Scientist: How does the starting nanobody sit on its target, an Hpt domain-containing protein from Hypnocyclicus thermotrophus?

Target: MVIIMTNEELKKIFLENNNKILNNLDKNNDNYRQAIHKLCSIAMCFDDDIVIDLSIEIAENKENKKLVKEKLDNLNNYIQINYKNY

Starting design: QVQLQESGGGLVQPGGSLRLSCAASGSISGVRLLGWYRQAPGKQREPVAISNRYGRTSYAEPVKGRFTISRDNAQNKVYLQMNSLKPEDTAVYYCWLEVKGEAPSSWGQGTQVTVSS

In silico complex, binder last:
Amino acid sequence: MVIIMTNEELKKIFLENNNKILNNLDKNNDNYRQAIHKLCSIAMCFDDDIVIDLSIEIAENKENKKLVKEKLDNLNNYIQINYKNY
Amino acid sequence: QVQLQESGGGLVQPGGSLRLSCAASGSISGVRLLGWYRQAPGKQREPVAISNRYGRTSYAEPVKGRFTISRDNAQNKVYLQMNSLKPEDTAVYYCWLEVKGEAPSSWGQGTQVTVSS
Repeated sequence: MVIIMTNEELKKIFLENNNKILNNLDKNNDNYRQAIHKLCSIAMCFDDDIVIDLSIEIAENKENKKLVKEKLDNLNNYIQINYKNY
Repeated sequence: QVQLQESGGGLVQPGGSLRLSCAASGSISGVRLLGWYRQAPGKQREPVAISNRYGRTSYAEPVKGRFTISRDNAQNKVYLQMNSLKPEDTAVYYCWLEVKGEAPSSWGQGTQVTVSS
């Protein structure tokens, strides 16, 4: 059975997962690793190359916490403006 | 790394206009995202306007219809035209670029915009 997610639910789950990454940047714990692992699969649901490309770059560079924070901040800004009405 | 320098801020009365400029030290034609954000005293930084690599522009709701982002690839500049300014637009404005594989080289000090009668 395929569960159909609303656009509002997709945005909420994505932003919540992004916040988990941000809140665990300096801890490198299981919460960080799980949130990084989920990032790309949630991002693919947007069907937006910007969202997907940024998410892949973040996941590929998970050990570079400065890069992860900066790219994730940019991704969050993009979502807030381009998907405001989701 | 690309270095950024904001300018064009100032003191203006409500209803007035300002045009902010952002000079980049290198090419902006291939950047993934570019835009402006602002930070008012005691508040978190918030996005204002974004342009993506496909030319799509998007604006935060409080500025929609009043602000226009544009770019000049030949001069490596990004602009923010701000019309019908309100006191709530008072903030330090920062430009930003998002380039795959790189962090911005400089965020600068931003440019102060003050809207006051």

Colleague: It lies against a mostly helical surface. Numbered sequentially rather than by an antibody scheme, its CDR1 and CDR2 loops cover target Ile50, Tyr78 and Ile81, while CDR3 meets target Glu57, Lys71 and Asn74. All structures and binding changes here are computed, not measured.

Scientist: Binder Leu33, in CDR1, rests against target Ile50 and Tyr78. Might Leu33Met bind more poorly?

Colleague: Yes, much poorer binding is expected, with no reliable pose. Flexible methionine may fit less snugly than leucine.

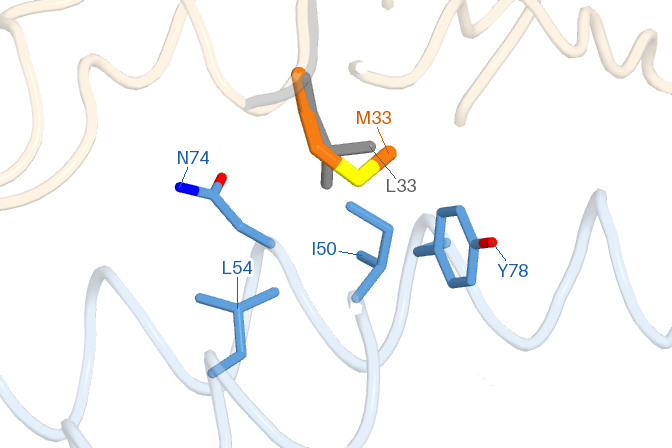
Leu33Met near target Ile50 and Tyr78, with the old side chain gray, the new orange and target residues blue. These views use one predicted model apiece and draw its polar contacts as dashes; the text goes by what most predictions agree on, which may be fewer bonds.

Scientist: In CDR3, Glu102 makes a backbone hydrogen bond to target Lys71. Would Glu102Thr hurt binding?

Colleague: Yes, it's predicted to hurt badly, leaving the placement uncertain. A backbone contact doesn't readily explain that.

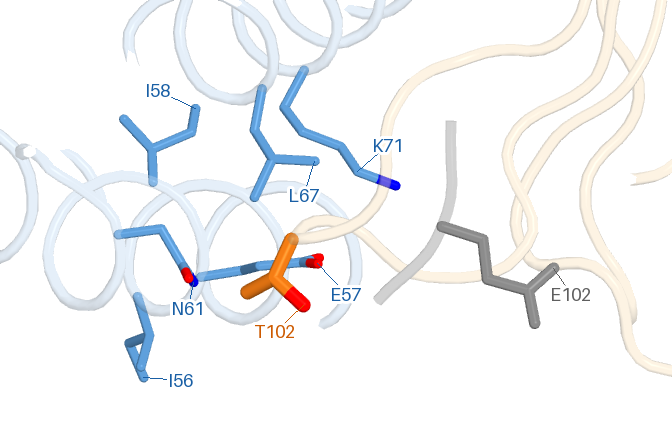
Glu102Thr near target Leu67 and Lys71.

Scientist: Binder Arg32 touches target Ile50 and Leu54 and pairs with Glu57. Binder Tyr59 grazes target Ile81, and binder Gly101's backbone bonds to target Glu57. How do Arg32Thr, Tyr59Trp and Gly101Tyr alter recognition?

Colleague: Predicted recognition worsens sharply. No convincing pose emerges, and the blame can't be apportioned.

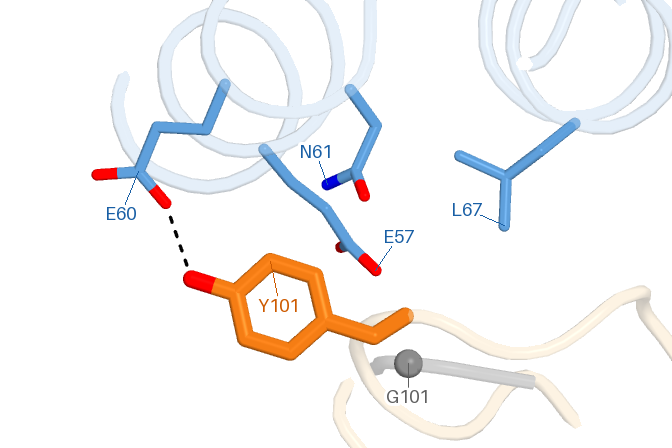
Gly101Tyr near target Glu57 and Asn61.

Scientist: I'm thinking about Leu33Tyr, Arg56Asp and Gly101Glu, replacing that packed leucine, a CDR2 arginine brushing target Asn82, and the glycine bonded to target Glu57. Worth it?

Colleague: Probably not; predicted binding falls steeply, without a settled pose. Crowding or repulsion between acids could contribute.

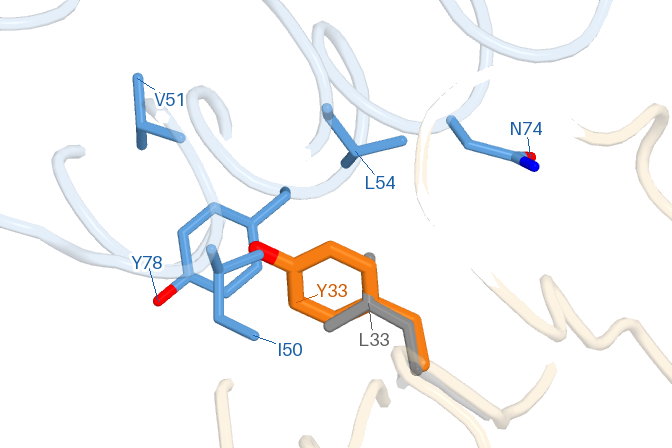
Leu33Tyr near target Ile50 and Tyr78.

Scientist: Binder Arg32 pairs with target Glu57, Lys100 skims target Glu57 and Lys71, and Pro104 skims target Glu70. Does Arg32Glu with Lys100His and Pro104Arg retain, exceed or fall short of the running best's binding?

Colleague: It's predicted to fall far short, with no dependable pose. Reversing the charge at binder position 32 is one suspect.

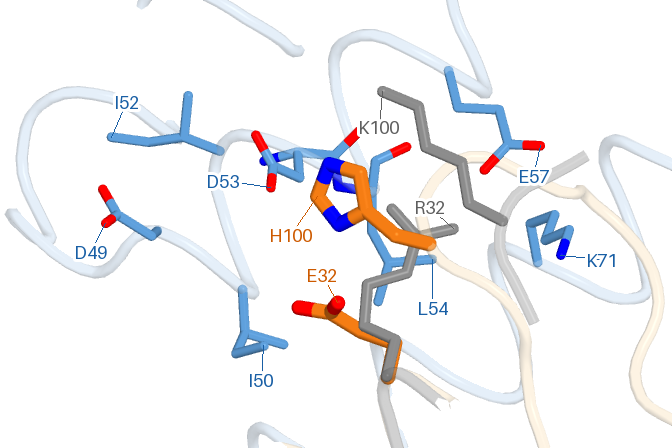
Arg32Glu and Lys100His near target Asp53 and Glu57.

Scientist: CDR3's Glu98 touches target Leu54 and Asn74 and forms a salt bridge with Lys71, though near acidic Glu57. Might Glu98Ser bind more poorly?

Colleague: Yes, far poorer binding is expected, and the placement is unclear. Serine is probably too short, and it lacks the charge.

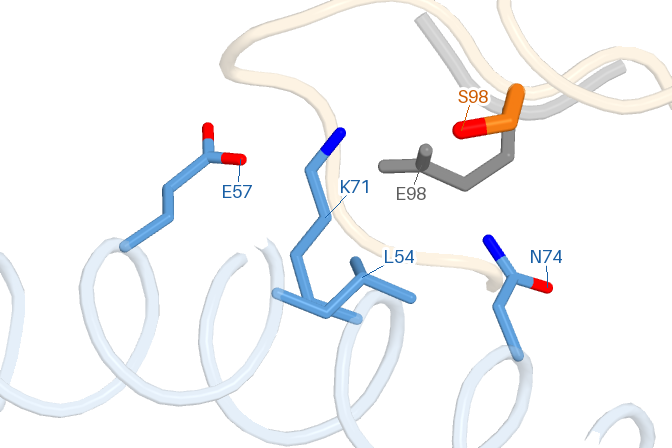
Glu98Ser near target Lys71 and Asn74.

Scientist: In CDR2, Arg53 touches target Ile50 and pairs with Asp53, Ser58 touches target Ile81 and hydrogen-bonds to Asn82, and Tyr59 grazes target Ile81. Would Arg53Glu, Ser58Thr and Tyr59Lys hurt?

Colleague: Yes, they're predicted to hurt greatly, leaving no trustworthy pose. An acid facing target Asp53 may contribute.

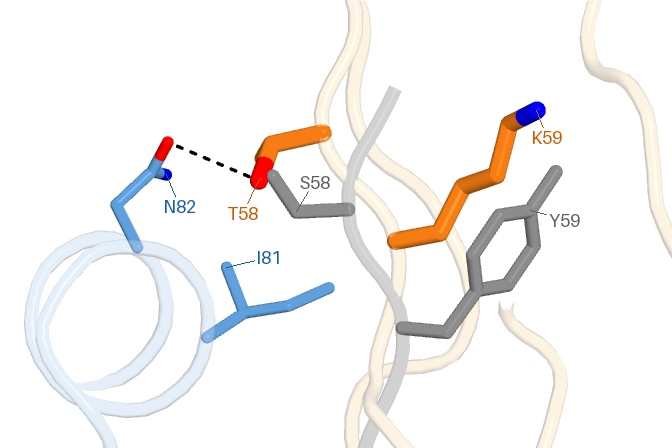
Ser58Thr and Tyr59Lys near target Ile81 and Asn82.

Scientist: How does Arg32Asp alone, replacing the partner of target Glu57, alter recognition?

Colleague: Modelled recognition worsens greatly, with no clear pose. Aspartate probably gives up packing and repels that glutamate. The starting design remains the running best.

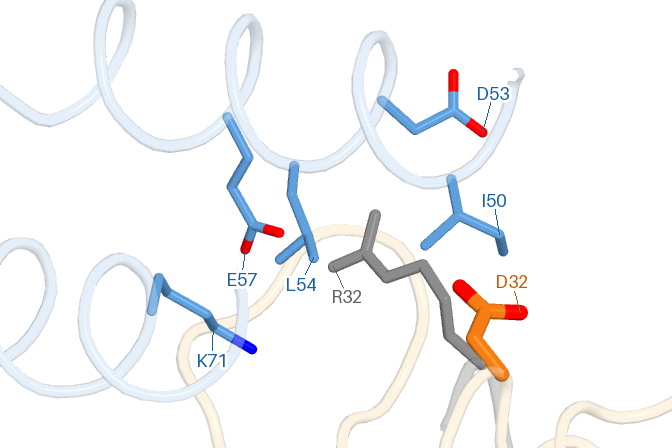
Arg32Asp near target Asp53 and Glu57.

Scientist: Ser58Gly removes the side chain meeting target Ile81 and Asn82. Worth it?

Colleague: Probably, yes. A large gain is predicted, making this the running best. Glycine hardly touches either residue, but binder Ile50 gains a backbone hydrogen bond to target Asn82, and binder Asn52 packs against and hydrogen-bonds to target Tyr78. Removing the side chain may let CDR2 settle closer.

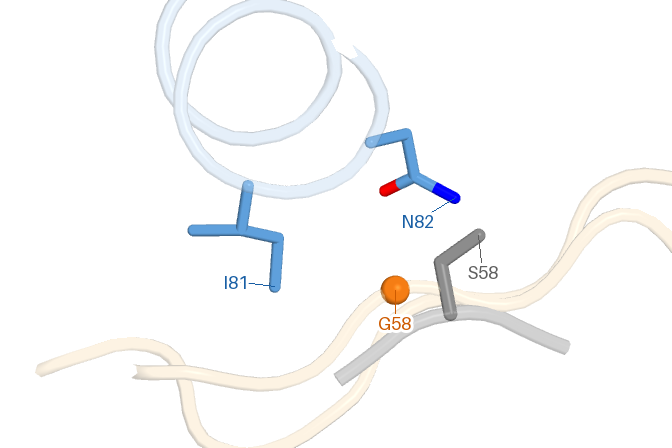
Ser58Gly near target Ile81 and Asn82.

Scientist: Binder Ile50 now lies against target Asn77, Tyr78 and Ile81. Binder Thr57 brushes target Asn82, and binder Trp96 covers target Asn74. How does Ile50Val with Thr57Leu and Trp96Asp compare with the running best?

Colleague: It should fall far short, and its pose is unresolved. The two smaller side chains may sacrifice packing.

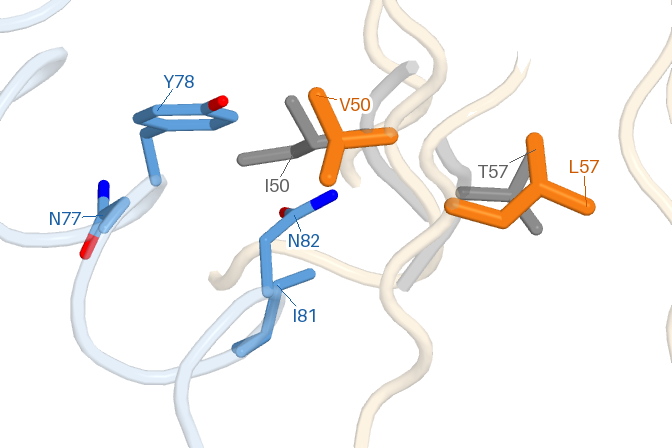
Ile50Val and Thr57Leu near target Tyr78, Ile81 and Asn82.

Scientist: Binder Arg56 now hydrogen-bonds to target Asn82's backbone and leans on Tyr83. Might Arg56Ile bind more poorly?

Colleague: Yes, much poorer binding is expected. Isoleucine finds no lasting contact. Binder Tyr37 reaches target Asn77, but the contacts gained with Ser58Gly vanish, suggesting that arginine steadies CDR2 in this design.

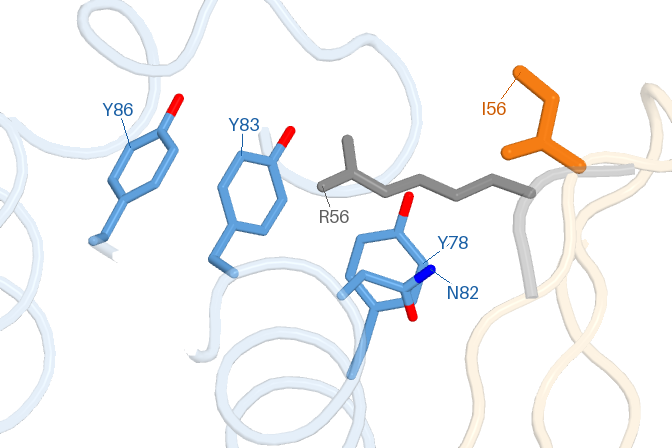
Arg56Ile near target Asn82 and Tyr83.

Scientist: CDR3's Pro104 only skims target Glu70. Would Pro104Thr hurt?

Colleague: No, it should help a lot, actually, and it joins Ser58Gly in the running best. Threonine merely brushes target Lys66 and Glu70, so the contacts don't explain the gain.

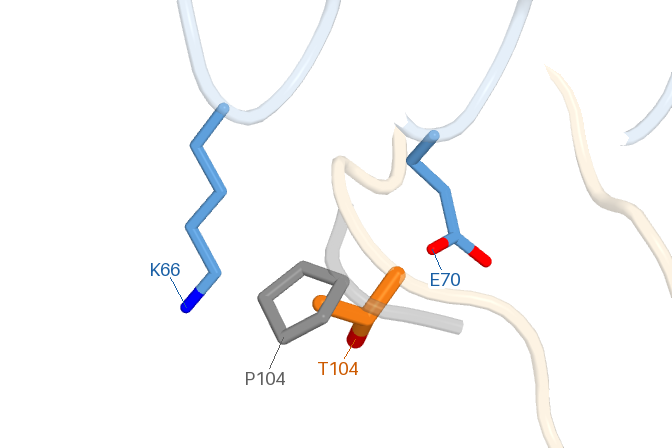
Pro104Thr near target Lys66 and Glu70.

Scientist: Binder Arg56 holds target Asn82 and Tyr83, Glu102's backbone bonds to target Lys71, and Ala103 touches target Leu67. How do Arg56Tyr, Glu102Pro and Ala103Pro alter recognition?

Colleague: Predicted recognition worsens greatly. All three make only glancing contacts, and target Asp53 loses binder Arg32 and Lys100, although binder Tyr54 gains target Asp49. Proline lacks a backbone NH and may distort CDR3.

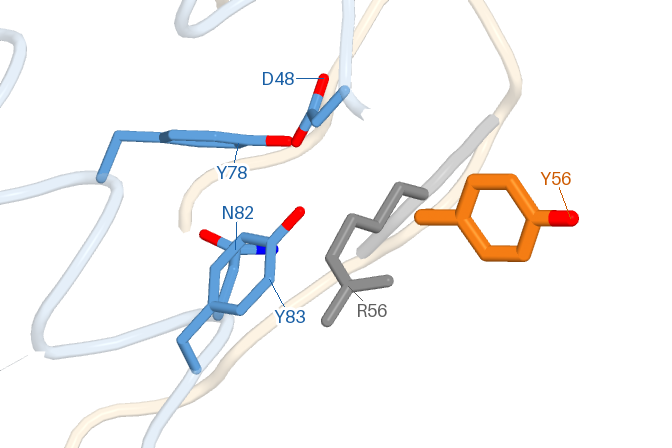
Arg56Tyr near target Asn82 and Tyr83.

Scientist: In the running best, Arg32 bridges to both target Asp53 and Glu57. Is Arg32Leu worth it?

Colleague: Probably not; binding is predicted to fall. Leucine keeps the packing against target Ile50 and Leu54 but loses both salt bridges. Binder Arg53 picks up target Asp53, apparently without making up the difference.

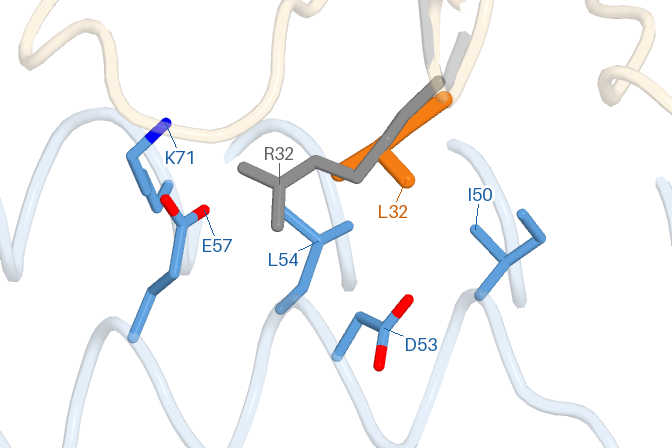
Arg32Leu near target Ile50, Asp53, Leu54 and Glu57.

Scientist: Binder Thr57 grazes target Asn82. Does Thr57Asn retain, exceed or fall short of the running best's binding?

Colleague: It's predicted to retain it, and isn't carried forward. Asparagine is equally peripheral, though binder Arg56 adds a backbone hydrogen bond to target Asn82.

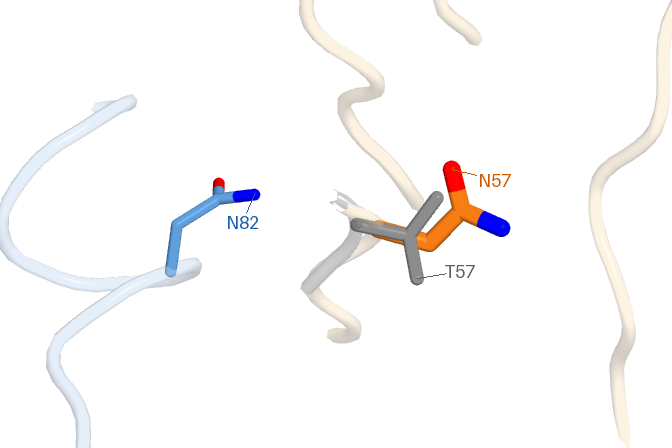
Thr57Asn near target Asn82.

Scientist: Binder Val31 has no stable contact, Arg56 holds target Asn82 and Tyr83, and Tyr59's backbone bonds to target Lys84. Might Val31Ala, Arg56Ile and Tyr59Asp together bind more poorly?

Colleague: No; better binding is predicted, and all three enter the running best. Asp59 keeps the backbone bond and replaces binder Glu61 as target Lys84's salt-bridge partner, while binder Lys64 packs against that lysine. Ile56 just brushes target Asn82. Since Arg56Ile alone is harmful in the earlier design, the new bridge may compensate, but no mutation can be credited separately.

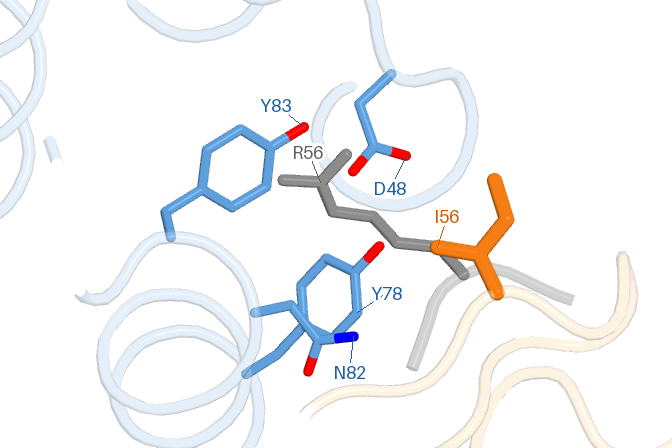
Arg56Ile near target Tyr78, Asn82 and Tyr83.

Scientist: Binder Leu33 still sits against target Ile50 and Tyr78. Would Leu33Ile hurt?

Colleague: Yes, it's predicted to hurt. Isoleucine keeps target Tyr78 but trades Ile50 for Asn74. Branching nearer the backbone probably spoils the hydrophobic fit.

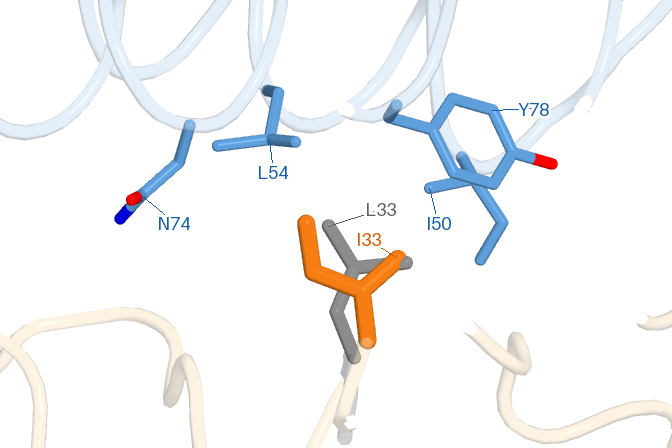
Leu33Ile near target Ile50, Asn74 and Tyr78.

Scientist: Binder Arg32 pairs with target Asp53 and Glu57, Gly58 skims target Ile81 and Asn82, and Glu102 bonds to target Lys71. How do Arg32Leu, Gly58Asn and Glu102Asp alter recognition?

Colleague: Computed recognition worsens severely, with no credible pose. Lost salt bridges and renewed bulk in CDR2 may add up.

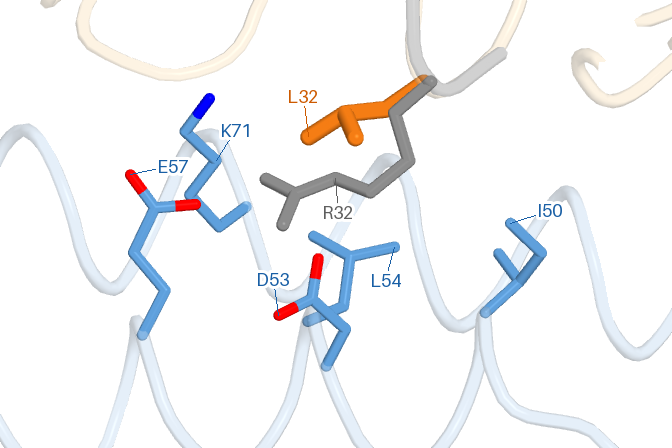
Arg32Leu near target Asp53 and Glu57.

Scientist: Binder Leu33, Arg53 and Tyr54 all contact target Ile50. Are Leu33Thr, Arg53Gln and Tyr54Arg worth it?

Colleague: Probably not; predicted binding drops. Thr33 keeps target Tyr78, Gln53 scarcely reaches target Ile50, and Arg54 pairs with target Asp49. Binder Glu98 also slips off target Asn74. The new salt bridge seemingly can't repay the lost packing.

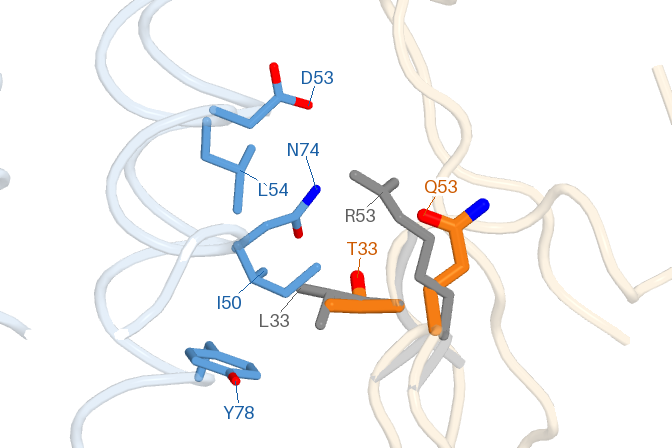
Leu33Thr and Arg53Gln near target Ile50 and Tyr78.

Scientist: Which design is best overall?

Colleague: The one carrying Val31Ala, Arg56Ile, Ser58Gly, Tyr59Asp and Pro104Thr. It is predicted to bind far better than the start, with a confidently modelled interface.

Final design: QVQLQESGGGLVQPGGSLRLSCAASGSISGARLLGWYRQAPGKQREPVAISNRYGITGDAEPVKGRFTISRDNAQNKVYLQMNSLKPEDTAVYYCWLEVKGEATSSWGQGTQVTVSS

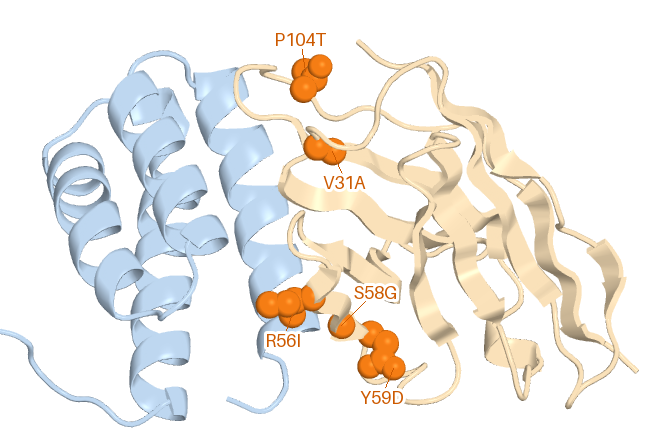
The final complex, with the target pale blue, the binder pale orange and mutated side chains as orange spheres.

Scientist: What does this target want from a binder?

Colleague: The predictions favor covering its hydrophobic patch and matching the surrounding charges. On the binder, that means Leu33 against target Ile50 and Tyr78, a long, positive Arg32 for target Asp53 and Glu57, acidic Glu98 for target Lys71, and probably Asp59 for target Lys84. They also favor glycine at 58, threonine at 104, and keeping CDR3's backbone bonds and the packing of binder Ile50, Arg53, Tyr54 and Trp96, though those four change only in combinations.

They disfavor acids at binder position 32, even similar replacements for Leu33, serine at 98, threonine at 102, and Arg56Ile without its accompanying mutations.